Q: The target is the coat protein of Jupbevirus: MAIANVVIADATPVTPVNHTFVPIADGKNMRWINDTGAQTLAGQETLAVDVNRSVNAKEPHTSSLKIYDPVEILGVGGTYAVDHSCSSDVRFKFATNSTAQERLNQVRMTKNALTALETYLSGPIPWL

The starting nanobody, numbered sequentially along its chain, is: QVQLVESGGGLVQTGGSLRLSCAASGRTISDYAMGWFRQAPGKEREFVSSINSDGGVMFYANSVKGRFTISRDNAKNTVYLQMNSLKAEDTAVYYCAAKYEYDLLKLDEETFDYWGQGTQVTVSS

Computed backbone of the complex, before any changes:
């Protein structure tokens, strides 16, 4: 099956905004883009998943998830450019002899921790 | 263990809209990814849309992108498919399906564990 369009909701109050990512590559290096509203190629949102399996017993297997969210501004002279961006880079390292359940547990615990700590991670002064 | 019952199908003209519902019983769907599939006469069942357990991630087949919207209400144990701008090629039996939320990128019908009986949608010119 070809990979599908992925729609991811954000945290915009009162109505979350849906970000639609259209696939541009599949396999072990999956890529999606969201060009809605983008004025330049650099202004596109991207979603990337990479799965790397080590052929070297001393190097771990890795899986990664990356989200890039640029913001464009109309510059002097009328040309759009990226003004700033936020990104996430989640990287999992698995022992070469790890079981499928161990790898799933690592990913699930990360998901649950992000849910529990969302406000803390996004706030400027969460300890107050 | 999970029982799924679709409703909301019917006859509609091209360009029209329908909203399908899938009521679940036996277990709460809060731990499940939910999906919609369809099967036209003489064709294999195909993926339409799916949604993760909390509703934050949705998948759509290219053929329905921009026209169909999946949603869920875990408190009512129900999933919905809003179908807009209907075309003749949307004519099919629509099935609700559930799988334990595990690998959402695997959208093949054999990865779904529970299925409803289907509801007929017919789009006439």
């Amino acid at each position: 099956m070809a990979i599908a369009n992925v729609v991811i909701a954000d945290a915009t109050p009162v109505t979350p905004v849906n970000h639609t990512f259209v696939p541009i590559a599949d396999g072990k290096n999956m890529r999606w883009i969201n060009d809605t509203g983008a004025q330049t190629l650099a202004g596109q949102e991207t979603l990337a998943v990479d799965v790397n399996r080590s052929v070297n017993a001393k190097e771990p297997h890795t899986s990664s998830l990356k989200i890039y969210d640029p913001v464009e501004i109309l510059g002097v002279g009328g040309t759009y450019a990226v003004d700033h961006s936020c990104s996430s880079d989640v990287r999992f390292k698995f022992a070469t002899n790890s079981t499928a359940q161990e790898r799933l547990n690592q990913v699930r615990m990360t998901k649950n921790a992000l849910t529990a700590l969302e406000t803390y991670l996004s706030g400027p002064i969460p300890w107050l | 263990q999970v029982q799924l019952v679709e409703s909301g199908g019917g006859l509609v003209q091209t360009g029209g809209s329908l909203r399908l519902s899938c009521a679940a019983s036996g277990r709460t769907i809060s731990d499940y990814a939910m999906g919609w599939f369809r099967q036209a006469p003489g064709k294999e069942r195909e993926f339409v849309s799916s949604i993760n357990s909390d509703g934050g991630v949705m998948f759509y087949a290219n053929s329905v992108k921009g026209r169909f919207t999946i949603s869920r209400d875990n408190a009512k144990n129900t999933v919905y498919l809003q179908m807009n701008s209907l075309k003749a090629e949307d004519t099919a039996v629509y099935y609700c399906a559930a799988k334990y939320e595990y690998d959402l990128l695997k959208l093949d019908e054999e990865t779904f564990d529970y299925w409803g009986q289907g509801t007929q949608v017919t789009v006439s010119s």

A: Every structure and outcome here is a computational prediction, not a measurement.

Q: The binder's Phe59 rests against target Ala4 and Val6. Does Phe59 to Gln compromise predicted binding relative to the starting design, our reference?

A: No, it roughly matches it, and the reference stays. Gln59 still touches Val6 and hydrogen-bonds to the backbone of target Asn5. Binder Leu104 gains contact with target Val6 and Trp32, while binder Tyr60 and Lys65 lose their hold on Asn5. The gains and losses may cancel.

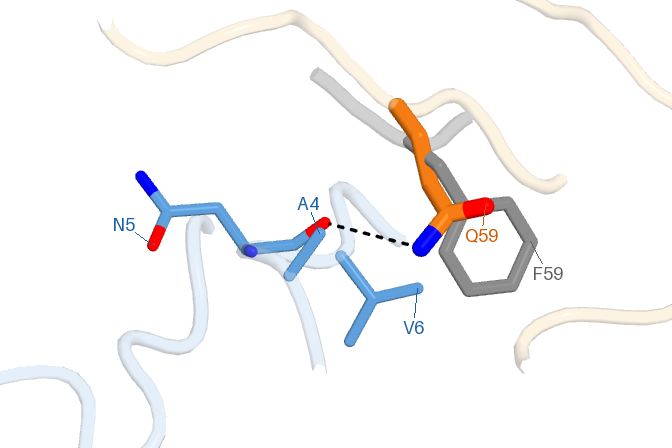
Phe59 to Gln beside target Ala4, Asn5 and Val6, with the old side chain gray, the new one orange and the target's residues blue. Each close-up shows one of several predicted models, with close polar atoms joined by dashes; the description keeps to bonds found in a majority of the models.

Q: Binder Met58 lies against target Val7, and their backbones share a hydrogen bond. Can the Met58 to Phe mutant out-bind the reference?

A: No, it is predicted to fall far short. No reliable bound arrangement emerges, perhaps because a rigid ring cannot fit where flexible methionine does.

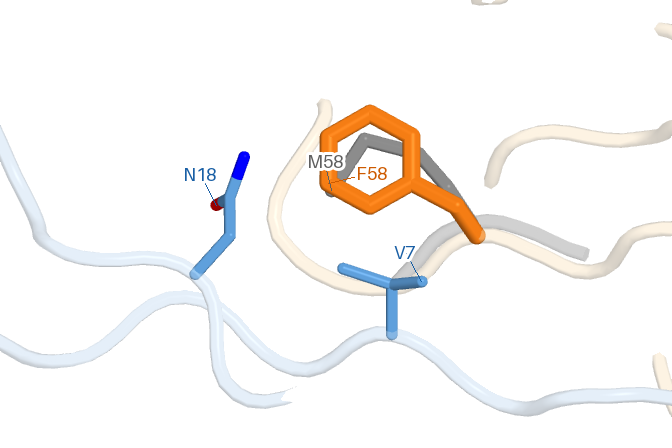
Met58 to Phe, with target Val7 and Asn18.

Q: Leu107, in the binder's CDR3 loop, only grazes target Ala4. Is Leu107 to Arg a favourable change for binding?

A: No, the prediction is unfavourable. The mutant's placement is uncertain, and so faint an original contact does little to explain the loss.

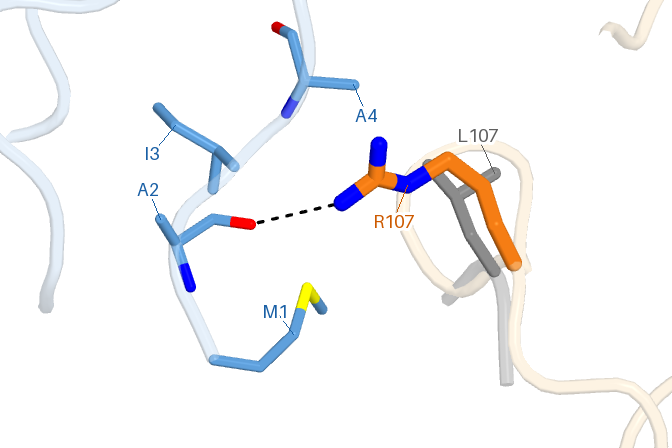
Leu107 to Arg, near target Met1, Ala2, Ile3 and Ala4.

Q: If Leu107 to Asn went in at that same spot by Ala4, would the complex be more or less stable?

A: Less stable, as modelled. Asn107 just brushes target Met1. With two polar replacements losing ground, leucine's hydrophobic character may matter, possibly for positioning the loop.

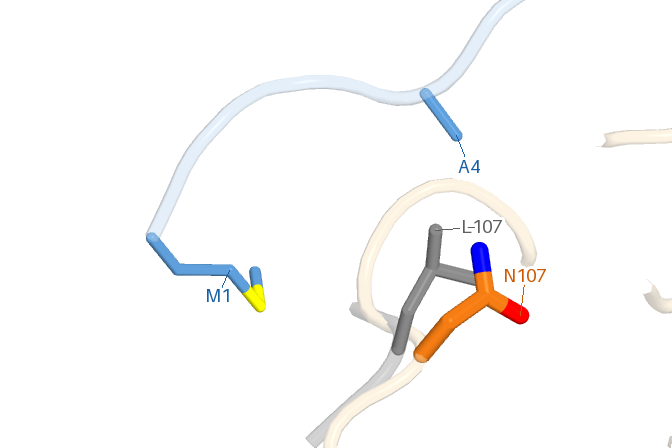
Leu107 to Asn, with target Met1 and Ala4.

Q: Gly56, in the binder's CDR2, makes a backbone-to-backbone hydrogen bond with target Ala9. In which direction does Gly56 to Thr push binding?

A: Upward in the prediction, so this mutant becomes the reference. The hydrogen bond persists, and neighbouring Val57 now settles against target Ile8. Threonine is less flexible than glycine and suits an extended backbone, so it may steady this segment along the target's strand.

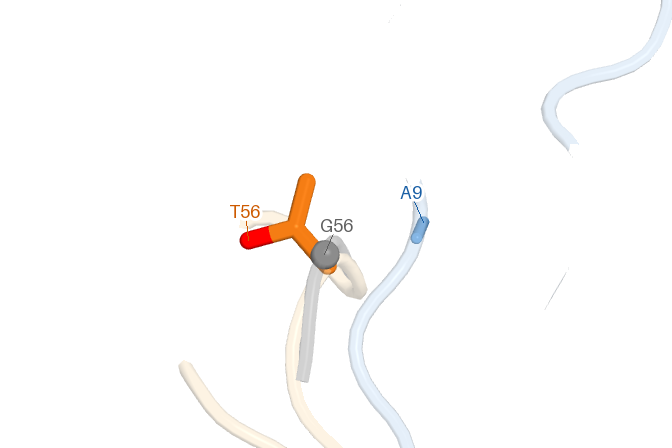
Gly56 to Thr, beside target Ala9.

Q: With binder Val57 now against target Ile8, does Val57 to Ser compromise binding?

A: Yes, predicted binding suffers badly, and the binder has no dependable placement. Small, polar serine probably cannot supply the hydrophobic contact with Ile8.

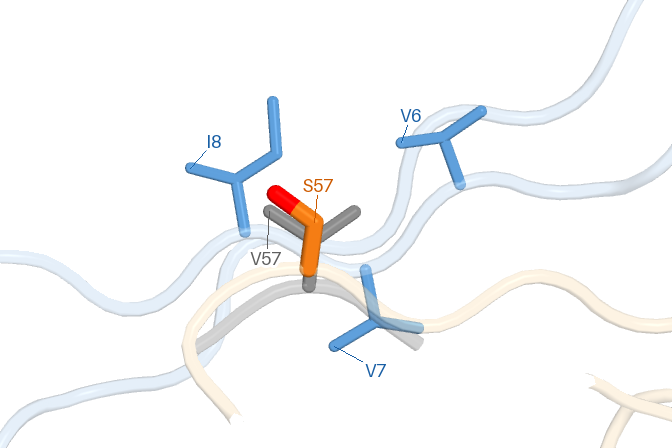
Val57 to Ser, with target Val6, Val7 and Ile8.

Q: Can Val57 to Trp, with a much larger side chain facing Ile8, out-bind the reference?

A: No, its computed binding falls far short, again without a convincing bound structure. The bulky ring may keep the two backbones from pairing.

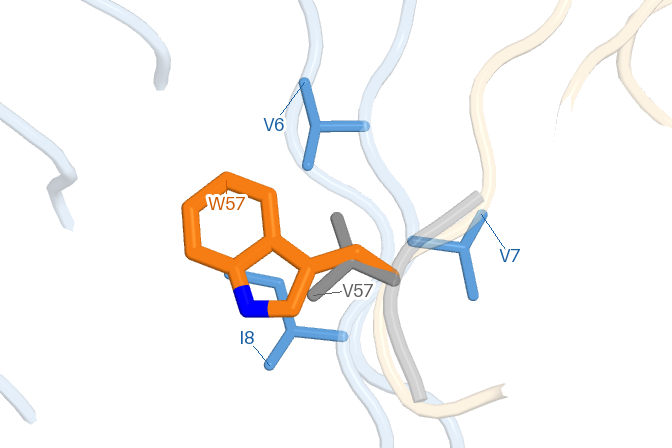
Val57 to Trp, with target Val6, Val7 and Ile8.

Q: Leu105, in the binder's CDR3, nestles against Met30 and Trp32 on a target strand. Is Leu105 to Gly favourable?

A: No, it is predicted to be unfavourable. Gly105 loses both contacts and only skims target Met1. Removing the side chain likely uncovers this hydrophobic patch and may loosen the loop.

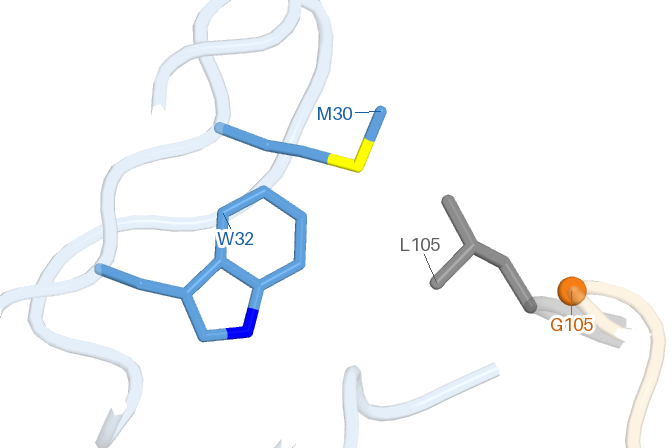
Leu105 to Gly, with target Met30 and Trp32.

Q: Back to binder Phe59, over target Ala4 and Val6. Would Phe59 to Ile make the complex more or less stable?

A: About equally stable in the model, so the reference keeps phenylalanine. Ile59 holds Val6 but not Ala4, and binder Val57 loses its contact with target Ile8. An aromatic ring seems dispensable here.

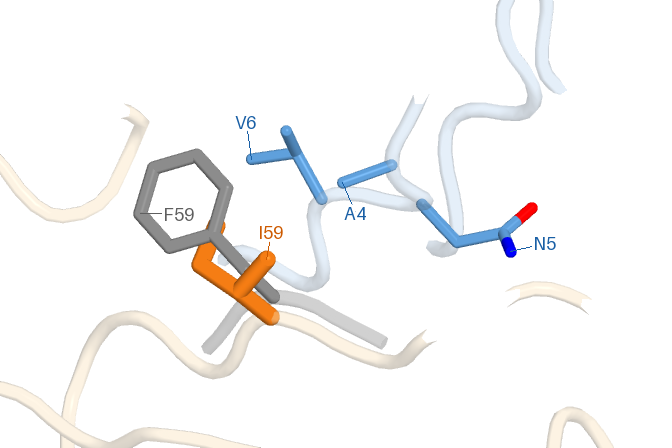
Phe59 to Ile, beside target Ala4, Asn5 and Val6.

Q: Which way does Leu105 to Lys push binding, given the leucine's contacts with target Met30 and Trp32?

A: Downward, by prediction. Lys105 finds no lasting contact with the target, probably because its charged tip is poorly suited to that nonpolar surface.

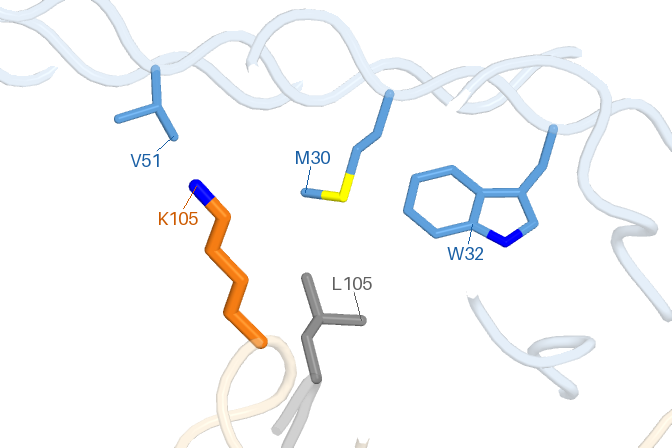
Leu105 to Lys, with target Met30, Trp32 and Val51.

Q: Binder Met58 both touches target Val7 and pairs with its backbone. Does Met58 to Ile compromise binding?

A: Yes, the predicted loss is large, with no trustworthy bound arrangement. Isoleucine and phenylalanine are both hydrophobic, so methionine's slender, unbranched shape may be what counts.

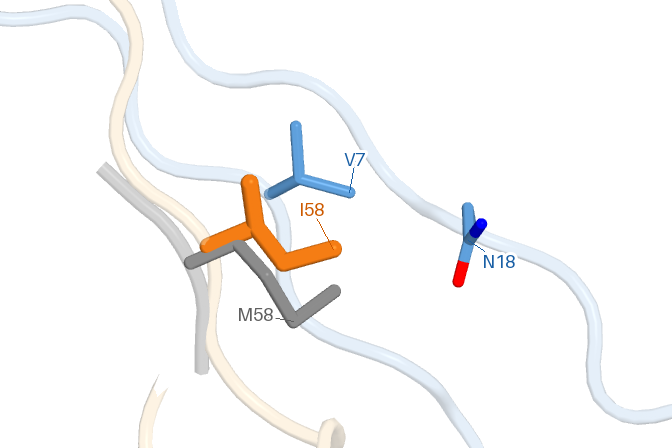
Met58 to Ile, with target Val7 and Asn18.

Q: Val57 to Ile adds a single carbon where the binder meets target Ile8. Can this mutant out-bind the reference?

A: No, it is expected to fall short. Ile57 makes only glancing contact with target Val6, Val7 and Ile8, suggesting that even a little extra bulk disturbs the fit.

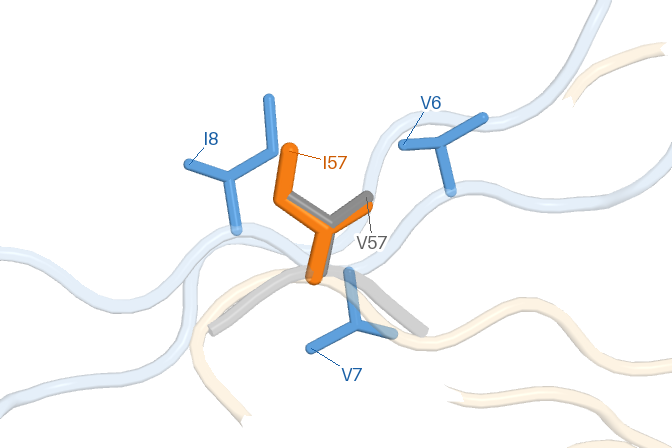
Val57 to Ile, alongside target Val6, Val7 and Ile8.

Q: Is Leu105 to Phe favourable, where the binder's leucine covers target Met30 and Trp32?

A: It is predicted to be neutral, and leucine stays. Phe105 leans on Trp32 but gives up Met30. Contact between the aromatic rings may make up the difference.

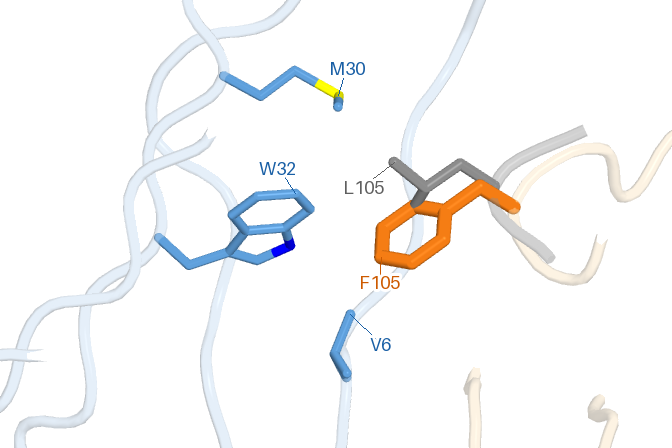
Leu105 to Phe, with target Val6, Met30 and Trp32.

Q: If Val57 to Leu went in at the contact with target Ile8, would the complex be more or less stable?

A: Far less stable, as computed. Leu57 touches both Val6 and Ile8 of the target, so the contacts alone do not explain the drop. Valine's compact shape, branched close to the backbone, may suit the strand pairing better.

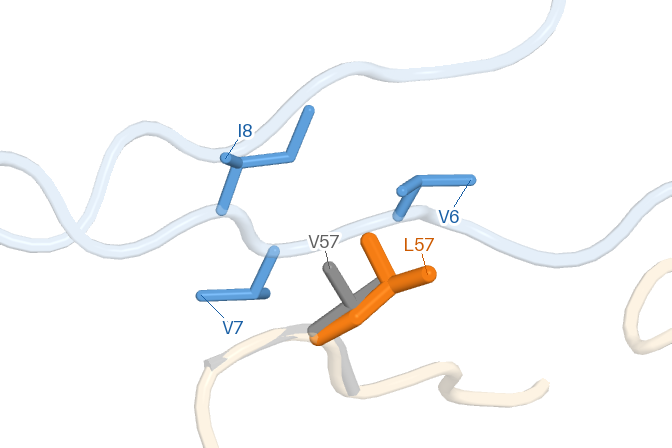
Val57 to Leu, alongside target Val6, Val7 and Ile8.

Q: Binder Thr56 pairs with the backbone of target Ala9. In which direction does Thr56 to Lys move binding?

A: Predicted binding goes down. Lys56 keeps the hydrogen bond, so the cause is not evident from the contacts. Lysine, like glycine, lacks the branching that may help threonine hold this segment extended.

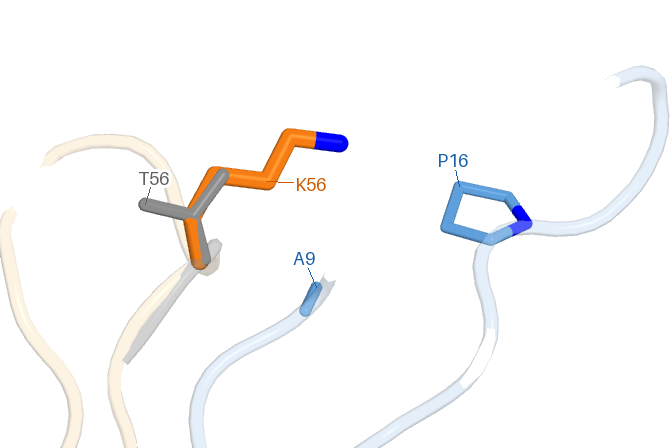
Thr56 to Lys, with target Ala9 and Pro16.

Q: Does Leu105 to Arg, at the binder's contact with target Met30 and Trp32, compromise binding?

A: Yes, it weakens modelled binding. Arg105 reaches Met30 but loses Trp32. As with lysine, a charged group seems a poor match for this patch.

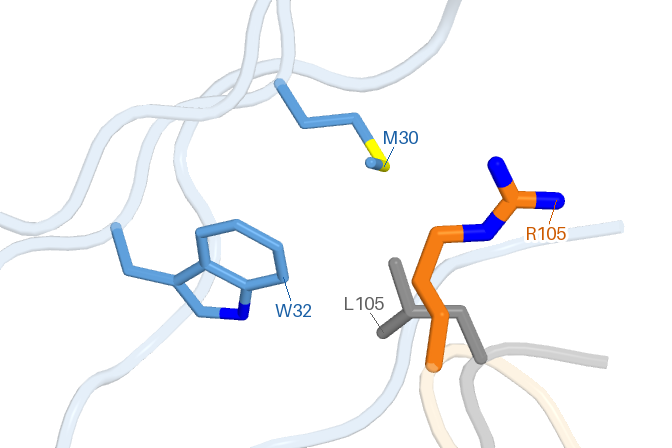
Leu105 to Arg, beside target Met30 and Trp32.

Q: Lys99, in the binder's CDR3, has no consistent contact with the target. Can the Lys99 to Gly mutant out-bind the reference?

A: Yes, it is predicted to, and it becomes the reference. Gly99 has no consistent contact either, but the loop's contacts change. Binder Tyr100 now hydrogen-bonds to Arg108 on a target helix, binder Tyr102 trades target Leu104 for Arg108, and binder Leu107 closes on target Ala4. The effect looks indirect: losing a long side chain, or gaining backbone freedom, may let CDR3 settle better.

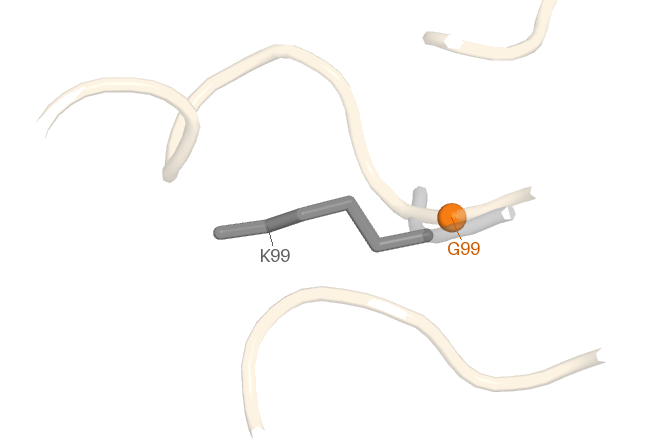
Lys99 to Gly, with no target residue near enough to be drawn.

Q: Which design is best overall?

A: The one carrying Gly56 to Thr and Lys99 to Gly. It is predicted to bind far better than the start, with moderate confidence in the modelled interface. Its sequence is: QVQLVESGGGLVQTGGSLRLSCAASGRTISDYAMGWFRQAPGKEREFVSSINSDGTVMFYANSVKGRFTISRDNAKNTVYLQMNSLKAEDTAVYYCAAGYEYDLLKLDEETFDYWGQGTQVTVSS

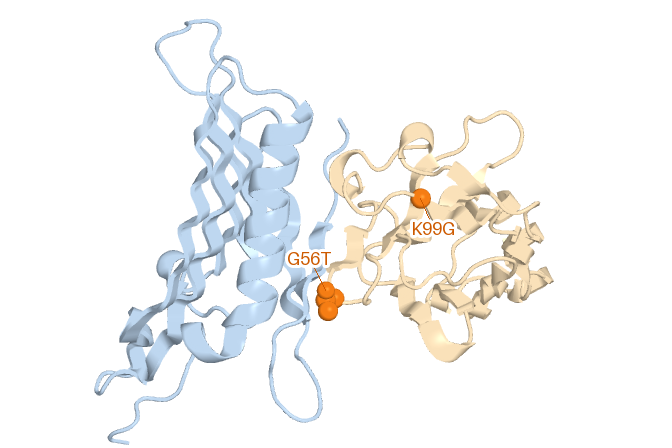
The whole final complex, with the target pale blue, the binder pale orange and the mutations Gly56 to Thr and Lys99 to Gly as orange spheres.

Q: What does this target want from a binder?

A: The predictions favour backbone pairing along its strand from Asn5 to Ala9. Binder Thr56, Met58 and Tyr60 hydrogen-bond to target Ala9, Val7 and Asn5 respectively, and binder Lys65 also rests on Asn5. Threonine does better than glycine or lysine at 56, compact valine is preferred at 57 against target Ile8, and flexible methionine at 58. Position 59 is more tolerant, accepting glutamine or isoleucine over target Val6.

In CDR3, they favour a hydrophobic leucine or phenylalanine at 105 against target Trp32, and leucine at 107 by target Ala4. Glycine is preferred to lysine at 99, in an arrangement where binder Tyr100 meets target Arg108 and binder Tyr102 lies against target Arg108 and Lys111.

They argue against larger side chains or serine at 57, a ring or branch at 58, a positive charge or glycine at 105, and polar replacements at 107.